# Shaping a nanobody against the Clostridium regulator Xre

The target is Xre, a helix-turn-helix transcriptional regulator from Clostridium.

Target sequence, possibly a single domain of the protein: MIKNNLKKLRGDLSQKTIADYVGITQQQYSNIERGDRIPSFGVALKLSHFFKKPIEEIFFTIIDNKQLSRTKRREAI

The binder is a 123-residue nanobody, with this starting sequence: QVQLVESGGGLVQAGGSLRLSCTASGRTFSVNRMAWFRQAPGKERDRVSAILLHIGLTWYHDSVKGRFTISRDNAKNTVYLQMNSLKPEDTAVYYCAAWEYGGDGTESSYAYWGQGTQVTVSS

Computed backbone of the complex, before any changes:
């Protein structure tokens, strides 16, 4: 399951503003933001550039969160 | 961590022009989204214009489109608002603000604000 923080990153910008920059429709962007669709790699790169964030700071999985939790537990031993 | 200082406000007659400046200092490498807001007495604060510094993409409120221009000088950590064809309804305190992405458990928002500069447009 791929999650994202696009809504948080977008903040006060319109979805149309981002969609226009990325070269997709506003509805396509909305589907990606809601998590209904996975972006193509090309779209993900453009979103990374738009927000000036590495892709992994925009899109993440439940596995990545589990790995971070495992790391913290190991340091406690 | 980021300080913003506005300048360039003042009194001007309708039809006149002013240029506002906002200089950022401190941890400016993290500053990318900046905006001008304005607040007239008894009204809510409205976003007038915004810019993404790294790509130069700009946004304008419809009420100022064609009259105001936001621009940047990244070498000086400065953003400008050129205000032309000023109207009495443009009278407000103008604030520069910078966006901060939220970390663990915090929301993204305009976290850094200048103290504001008064713009007064007389008829």
């Amino acid at each position: 399951m791929i999650k994202n923080n696009l809504k948080k990153l977008r903040g006060d910008l319109s979805q149309k503003t981002i969609a226009d920059y990325v070269g997709i429709t506003q509805q396509q962007y909305s589907n990606i933001e809601r998590g209904d669709r996975i972006p193509s790699f090309g779209v993900a790169l453009k979103l990374s550039h738009f927000f000036k964030k590495p892709i992994e700071e925009i899109f993440f999985t439940i596995i990545d969160n589990k790995q971070l939790s495992r790391t913290k537990r190991r340091e406690a031993i | 961590q980021v300080q913003l200082v506005e300048s360039g406000g003042g009194l001007v007659q309708a039809g006149g022009s002013l240029r506002l400046s906002c200089t950022a200092s401190g941890r400016t490498f993290s500053v990318n989204r900046m905006a001008w807001f304005r607040q007239a007495p008894g009204k809510e604060r409205d976003r007038v214009s915004a810019i993404l510094l790294h790509i130069g993409l700009t946004w304008y409120h419809d009420s100022v489109k064609g009259r105001f221009t936001i621009s940047r000088d990244n070498a000086k950590n400065t953003v400008y608002l050129q205000m032309n064809s000023l109207k009495p309804e443009d009278t407000a305190v103008y604030y520069c603000a910078a966006w901060e992405y939220g970390g663990d458990g915090t929301e993204s928002s305009y976290a850094y604000w200048g103290q504001g500069t008064q713009v007064t447009v007389s008829s």

The site combines helical residues of the target (Lys8, Leu9, Arg10, Thr17, Tyr21, His49, Phe50 and Phe51) with two loop segments, Gly11 to Ser14 and Lys52 to Lys53. At the outset, the nanobody's Arg33, Arg47 and Tyr110 surround the target's Asp12, CDR2 rests against the Phe50 region, and CDR3 reaches Lys8, Leu9 and Lys53. Numbering runs sequentially along each chain, without an antibody scheme.

All structures and outcomes here are a model's predictions, plausible but unverified by experiment. Each mutant is built on the best design so far, called the baseline, and compared with it.

## N32D + H54Y

When N32D + H54Y is introduced into the starting design, predicted binding improves. In CDR2, His54 donates a hydrogen bond to the backbone of the target's His49 and leans on Lys52. Tyr54 gives up that bond but lays its larger ring against both residues. Asp32, in CDR1, only grazes Lys52, as the asparagine does, though its negative charge may suit that neighbor. Either replacement could be responsible, and both enter the baseline.

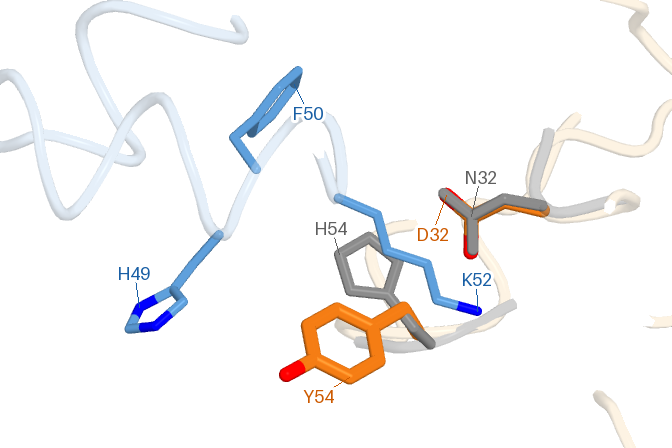
H54Y and N32D near the target's His49, Phe50 and Lys52, with old side chains in gray, new ones in orange and target residues in blue. In every panel, a dashed line is a polar contact in that particular model; a bond that most other predictions lack is treated as absent in the text.

## F29S + W59E

The F29S + W59E mutant's engagement with the target likely intensifies a great deal. Trp59 in CDR2 has no stable contact, whereas Glu59 packs against the target's Leu13 and Thr17 and hydrogen bonds to Thr17 and to both the side chain and backbone of Ser14. A carboxylate is a natural partner for these hydroxyl and amide donors.

In CDR1, Ser29 merely drops a faint touch on the target's Lys52, so the glutamate is the likelier cause, though it is not tested alone. This mutant becomes the baseline.

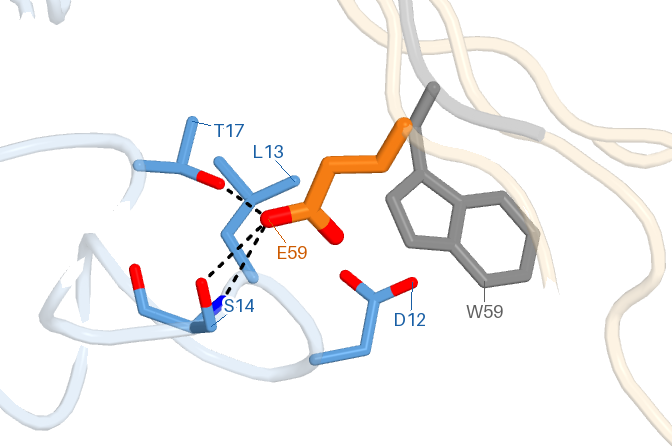
W59E beside the target's Asp12, Leu13, Ser14 and Thr17.

## Y101F + S108L

For Y101F + S108L, both in CDR3, we'd expect binding to be far weaker than the baseline's. Tyr101 packs on the target's Leu9 and Lys53, while phenylalanine, lacking the hydroxyl, keeps only Leu9. Leu108 also settles on Leu9, in place of serine's light touch on Lys8, and the binder's Gly102 loses its backbone hydrogen bond to Lys8. The added hydrophobic contact may come at the price of a shifted loop. Neither replacement is kept.

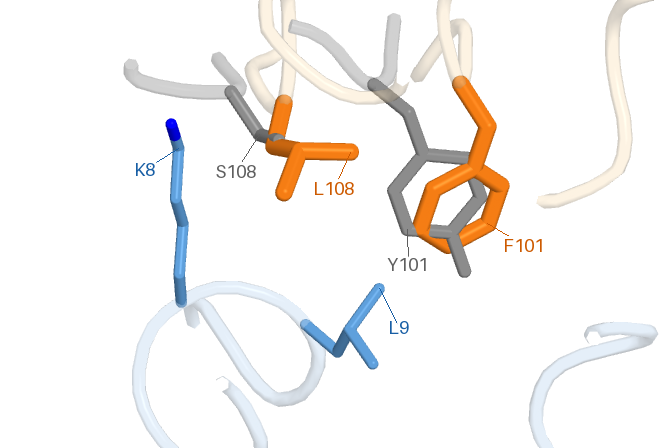
Y101F and S108L by the target's Lys8 and Leu9, with the old binder laid onto the new pose.

## L52N + I55E

Introducing L52N + I55E weakens predicted binding sharply. Leu52 in CDR2 bridges the target's Leu13 and Phe50, but Asn52 reaches only Phe50. Ile55 covers Tyr21, His49 and Phe50, while Glu55 retains Tyr21 and hydrogen bonds to His49. One new bond seems poor compensation for putting two polar groups on a largely hydrophobic patch. The baseline stands.

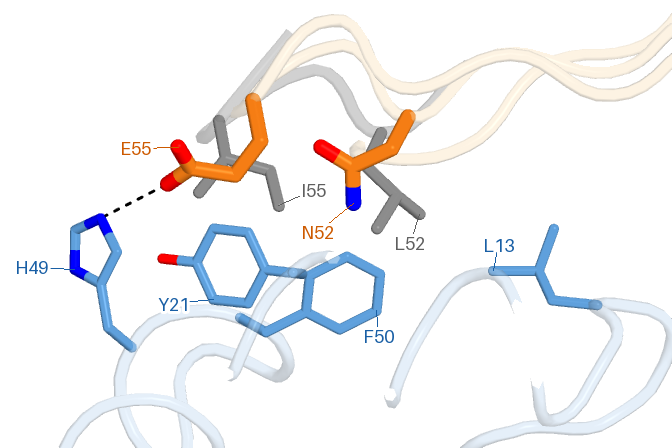
I55E and L52N against the target's Leu13, Tyr21, His49 and Phe50.

## Y101V + G102N

With Y101V + G102N, engagement likely fades. Valine is much shorter than tyrosine and only brushes the target's Leu9 and Lys53. Asn102 loses glycine's backbone hydrogen bond to Lys8 and comes just within reach of Lys53. Both changes appear to loosen CDR3, and neither is carried forward.

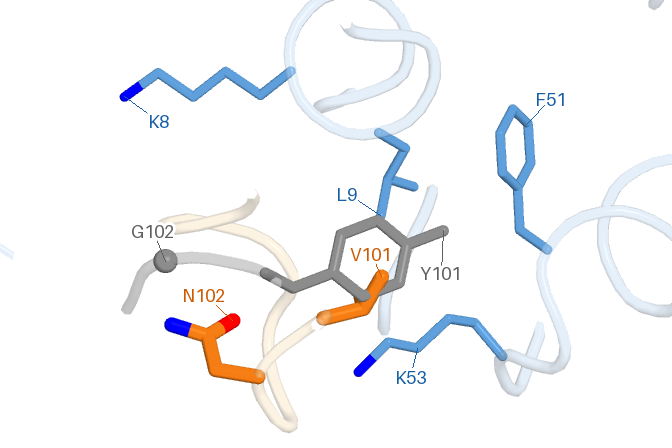
Y101V and G102N near the target's Lys8, Leu9, Phe51 and Lys53.

## L52Y + L57R

We'd expect L52Y + L57R to bind far more weakly than the baseline, which stays. The model cannot place this mutant reliably, so its contacts are unknown. In the baseline, both CDR2 leucines sit on the target's Phe50, with Leu52 also meeting Leu13, and Leu57 meeting Thr17 and Tyr21. A bulky ring and a long, charged side chain may fit badly in so snug a cluster.

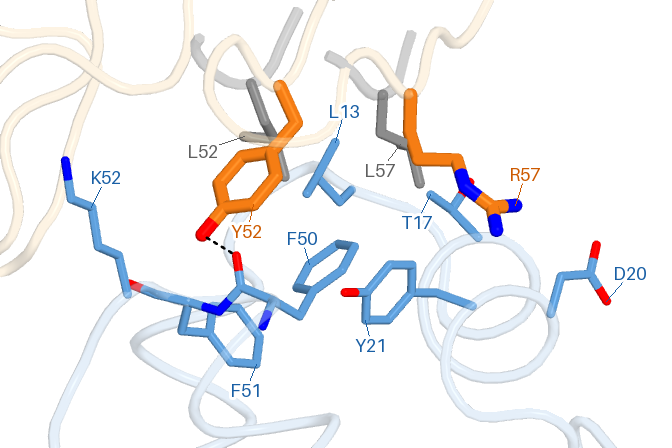
L57R and L52Y with the target's Leu13, Thr17, Asp20, Tyr21, Phe50, Phe51 and Lys52.

## Y54G + E59W

Once Y54G + E59W is introduced, predicted binding drops steeply and no dependable pose emerges. Glycine removes the ring that lies on the target's His49 and Lys52, and tryptophan cannot accept glutamate's hydrogen bonds from Ser14 and Thr17. CDR2 probably loses support in two places at once. The baseline is unchanged.

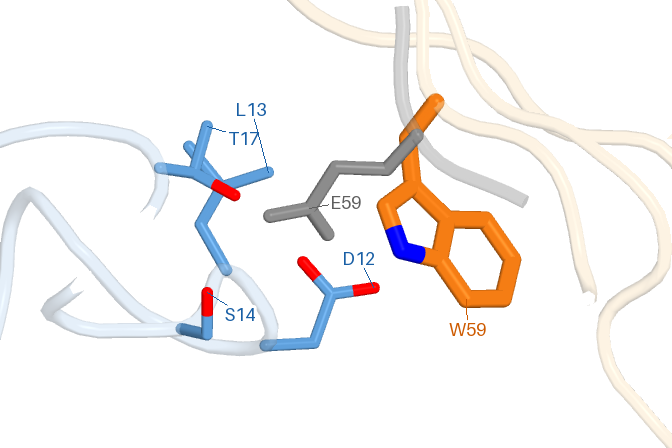
E59W next to the target's Asp12, Leu13, Ser14 and Thr17.

## Y101W + Y110K

The Y101W + Y110K mutant's hold on the target likely fades badly, and its placement is uncertain. Tyr110 in CDR3 both packs on and hydrogen bonds to the target's Asp12. Lysine might seem a good match for that acid, but it has no ring, and two binder arginines already supply positive charge there. Tryptophan may also be too broad for Tyr101's seat on Leu9 and Lys53. Both tyrosines stay.

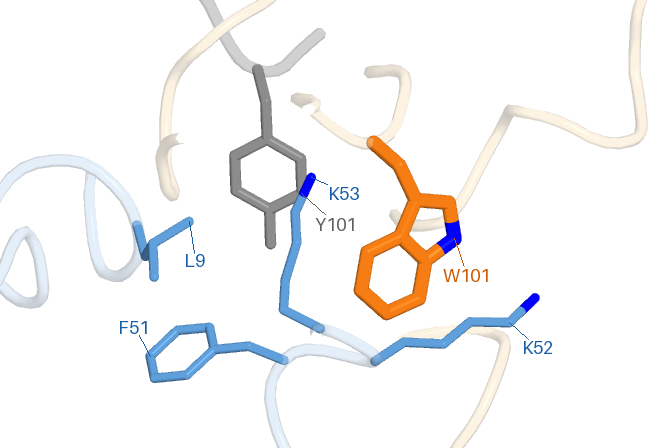
Y101W near the target's Leu9, Phe51, Lys52 and Lys53, with the mutant laid onto the earlier design's pose.

## Y101F + S108G

For Y101F + S108G, we'd expect binding on par with the baseline's, so the baseline stays. Phe101 again keeps only the target's Leu9, Gly102 again loses its bond to Lys8, and Gly108 makes no lasting contact. This time, however, the binder's Gly105 backbone bonds to Lys53, and Thr106 packs on Asn5 and Lys8.

This mutant differs from Y101F + S108L only at position 108, where glycine clearly fares better than leucine. Its flexibility may let the loop find substitute contacts.

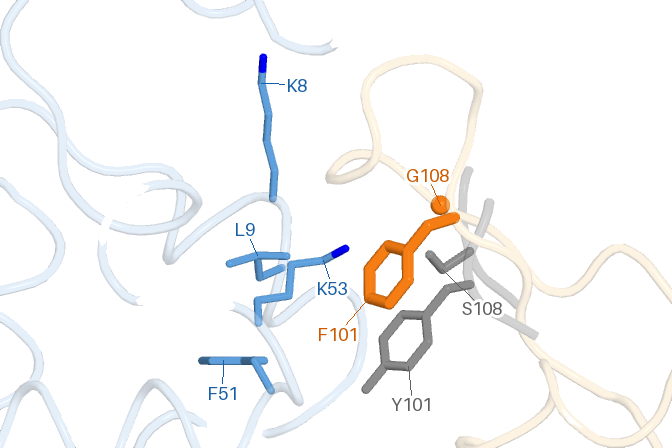
Y101F and S108G with the target's Lys8, Leu9, Phe51 and Lys53.

## Y54K + Y101S

When Y54K + Y101S goes into the baseline, modelled binding is greatly weakened. Lys54 loses the target's His49 and is left packing on Lys52, a like charge. Ser101 is too small to hold either Leu9 or Lys53. The binder's Leu57 also slips off Thr17, and Gly102 releases Lys8. Removing a ring from each loop apparently costs too much, and the mutant is set aside.

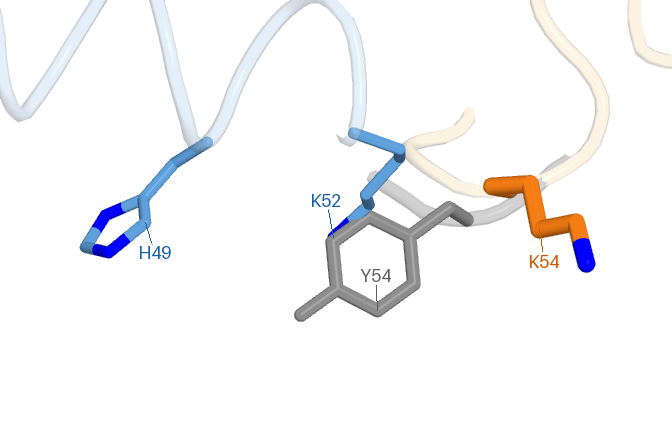
Y54K beside the target's His49 and Lys52.

## L52Y + Y101H

Engagement likely falls a long way with L52Y + Y101H, which yields no trustworthy pose and is dropped. Tyrosine may crowd the space Leu52 fills between the target's Leu13 and Phe50, while histidine offers Leu9 and Lys53 a smaller, more polar ring. Both mutants carrying Tyr52 fare badly, but each has a second replacement that could share the blame.

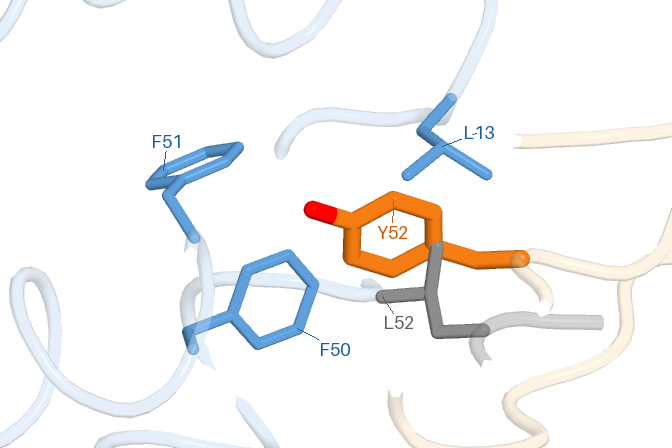
L52Y among the target's Leu13, Phe50 and Phe51.

## Y54P + I55L

Binding of Y54P + I55L is expected to be much weaker than the baseline's. Proline loses tyrosine's packing on the target's His49, scarcely reaches Lys52, and may constrain the CDR2 backbone. Leu55 preserves isoleucine's contacts with Tyr21 and Phe50 but also misses His49, so neither position now covers it. The baseline is retained.

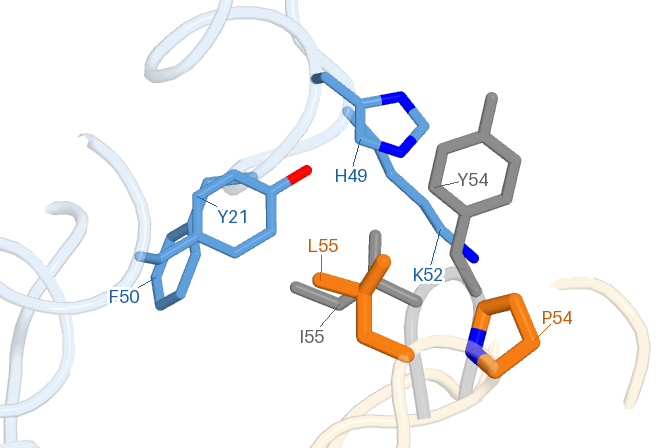
I55L and Y54P with the target's Tyr21, His49, Phe50 and Lys52.

## I55L + G103E

Introducing I55L + G103E leaves predicted binding essentially unchanged, and the baseline remains. Leu55 again holds the target's Tyr21 and Phe50. Glu103 in CDR3 finds no steady partner, and the backbone bonds from positions 102 and 103 to Lys8 disappear. The binder's Tyr54 lets go of His49, while Asp32 gains packing on Lys52.

Those lost contacts therefore look dispensable here. Since Leu55 is tolerated, proline is the likelier culprit in Y54P + I55L.

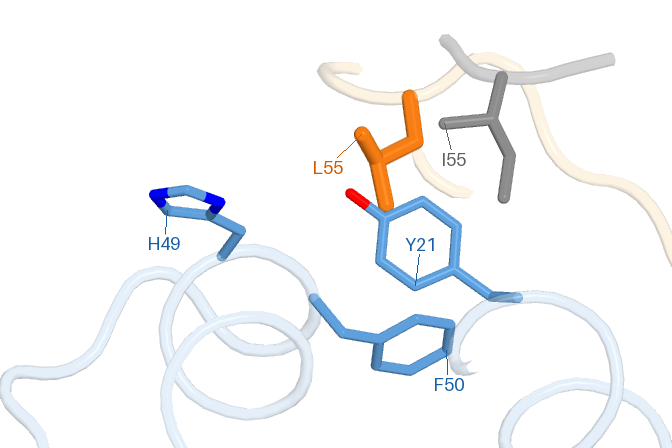
I55L against the target's Tyr21, His49 and Phe50.

## T106D + S108W

With T106D + S108W, engagement likely remains steady. Asp106 in CDR3 exchanges threonine's backbone hydrogen bond to the target's Lys8 for a salt bridge, and Trp108 spreads across Asn5, Lys8 and Leu9, while Gly102 loses its bond to Lys8. The extra contacts bring no net gain, so the baseline stays. Tryptophan's fit also suggests that size alone does not explain the earlier result with Leu108.

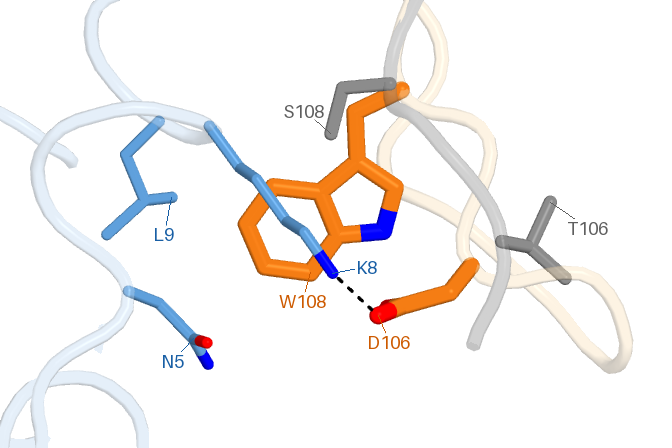
S108W and T106D by the target's Asn5, Lys8 and Leu9, with the old binder laid onto the new pose.

## E59W + Y101I

For E59W + Y101I, we'd expect far weaker binding than the baseline's, and the model settles on no convincing pose. The carboxylate that bonds to the target's Ser14 and Thr17 is gone again, and a short, branched isoleucine probably cannot span Leu9 and Lys53 as tyrosine does. The result fits an important role for Glu59 without isolating it. Neither replacement is adopted.

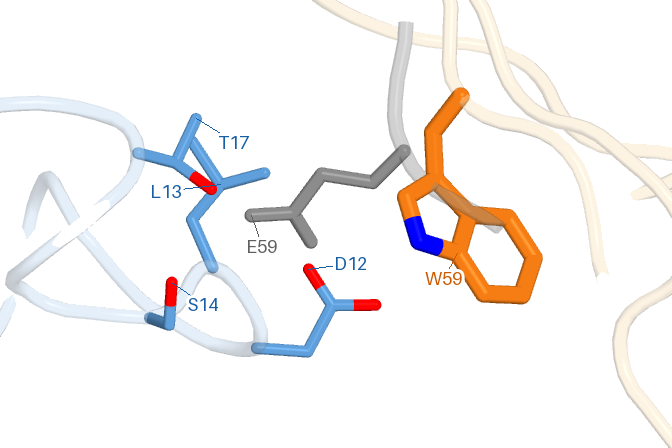
E59W facing the target's Asp12, Leu13, Ser14 and Thr17.

## S29Y + T58P

When S29Y + T58P is introduced, predicted binding improves. Tyr29 in CDR1 adds only a glancing contact with the target's Lys52, and position 58 in CDR2 has no steady contact as either threonine or proline. Elsewhere, the binder's Asp32 gains packing on Lys52 and Trp99 on Asp12, while Leu57 leaves Tyr21 and Glu59 stops packing on Thr17.

These small exchanges do not clearly explain the gain, though proline might stiffen the backbone between Leu57 and Glu59. The pair joins the baseline.

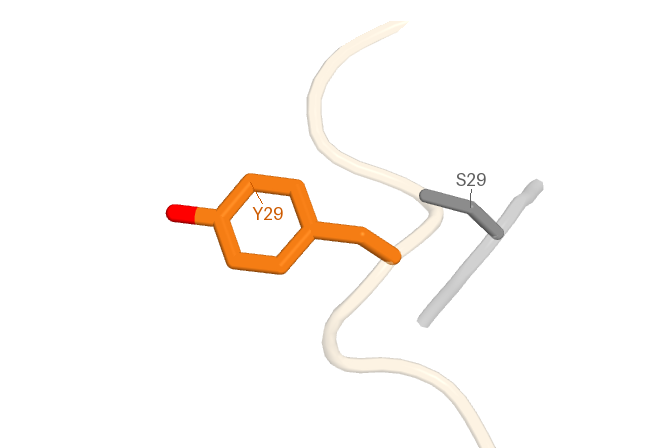
S29Y, with no target residue close enough to be drawn.

## L57Q + G103W

The L57Q + G103W mutant's engagement likely weakens severely, leaving its pose in doubt. Glutamine puts a polar amide where leucine packs on the target's Phe50. Tryptophan adds great bulk where glycine's backbone bonds to Lys8. Position 103 has already accepted glutamate, so losing glycine is probably not the whole story. The baseline is kept.

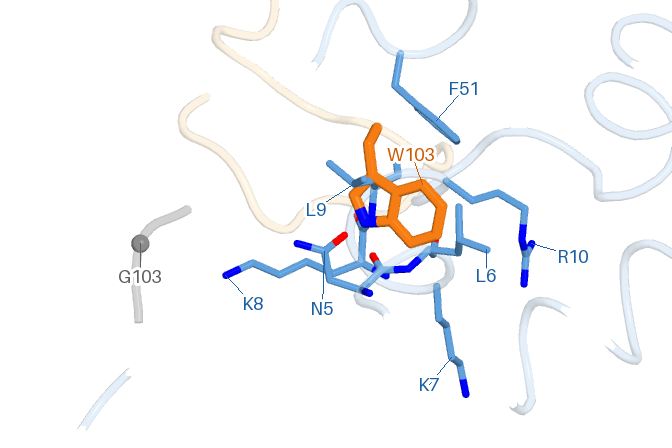
G103W near the target's Asn5 to Arg10 and Phe51, with the mutant laid onto the earlier design's pose.

## The resulting design

The best design overall is the S29Y + T58P mutant, which differs from the start by F29Y + N32D + H54Y + T58P + W59E. It is predicted to bind far better than the starting nanobody, with a confidently modelled interface.

Final sequence: QVQLVESGGGLVQAGGSLRLSCTASGRTYSVDRMAWFRQAPGKERDRVSAILLYIGLPEYHDSVKGRFTISRDNAKNTVYLQMNSLKPEDTAVYYCAAWEYGGDGTESSYAYWGQGTQVTVSS

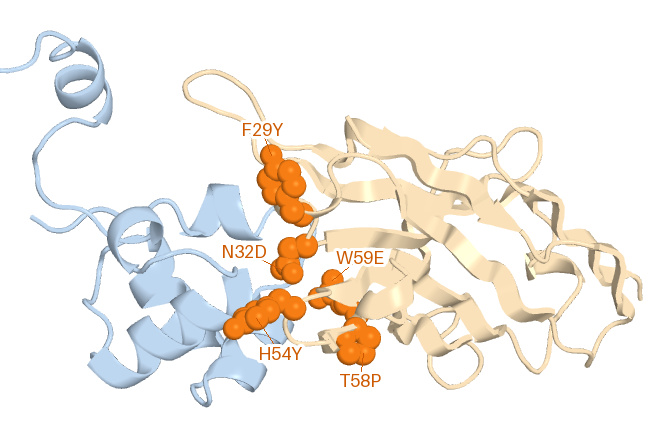
The final complex, with the target in pale blue, the binder in pale orange and side chains that differ from the start as orange spheres.

## What Xre wants from a binder

The predictions favor a polar grip on the target's Asp12 to Thr17 stretch. The binder's Arg33 and framework Arg47 form salt bridges with Asp12, supported by Tyr110 and Trp99, although of these only Tyr110 is ever varied. A glutamate at position 59 supplies hydrogen bonds to Ser14 and Thr17.

Beside this, they favor aliphatic side chains on the target's Phe50 patch: leucines at binder positions 52 and 57, and isoleucine or leucine at 55. Aromatic rings suit the flanks, with Tyr54 on the target's Lys52 and Tyr101 across Leu9 and Lys53. Asp32, Tyr29 and Pro58 accompany predicted gains, but their individual shares are unknown.

With the caveat that every replacement is tested in a pair, the predictions argue against polar or oversized residues on the Phe50 patch, tryptophan at 59, leucine at 108, and giving up the rings at 54, 101 or 110. Extra contacts around the target's Lys8 bring no predicted advantage in these mutants.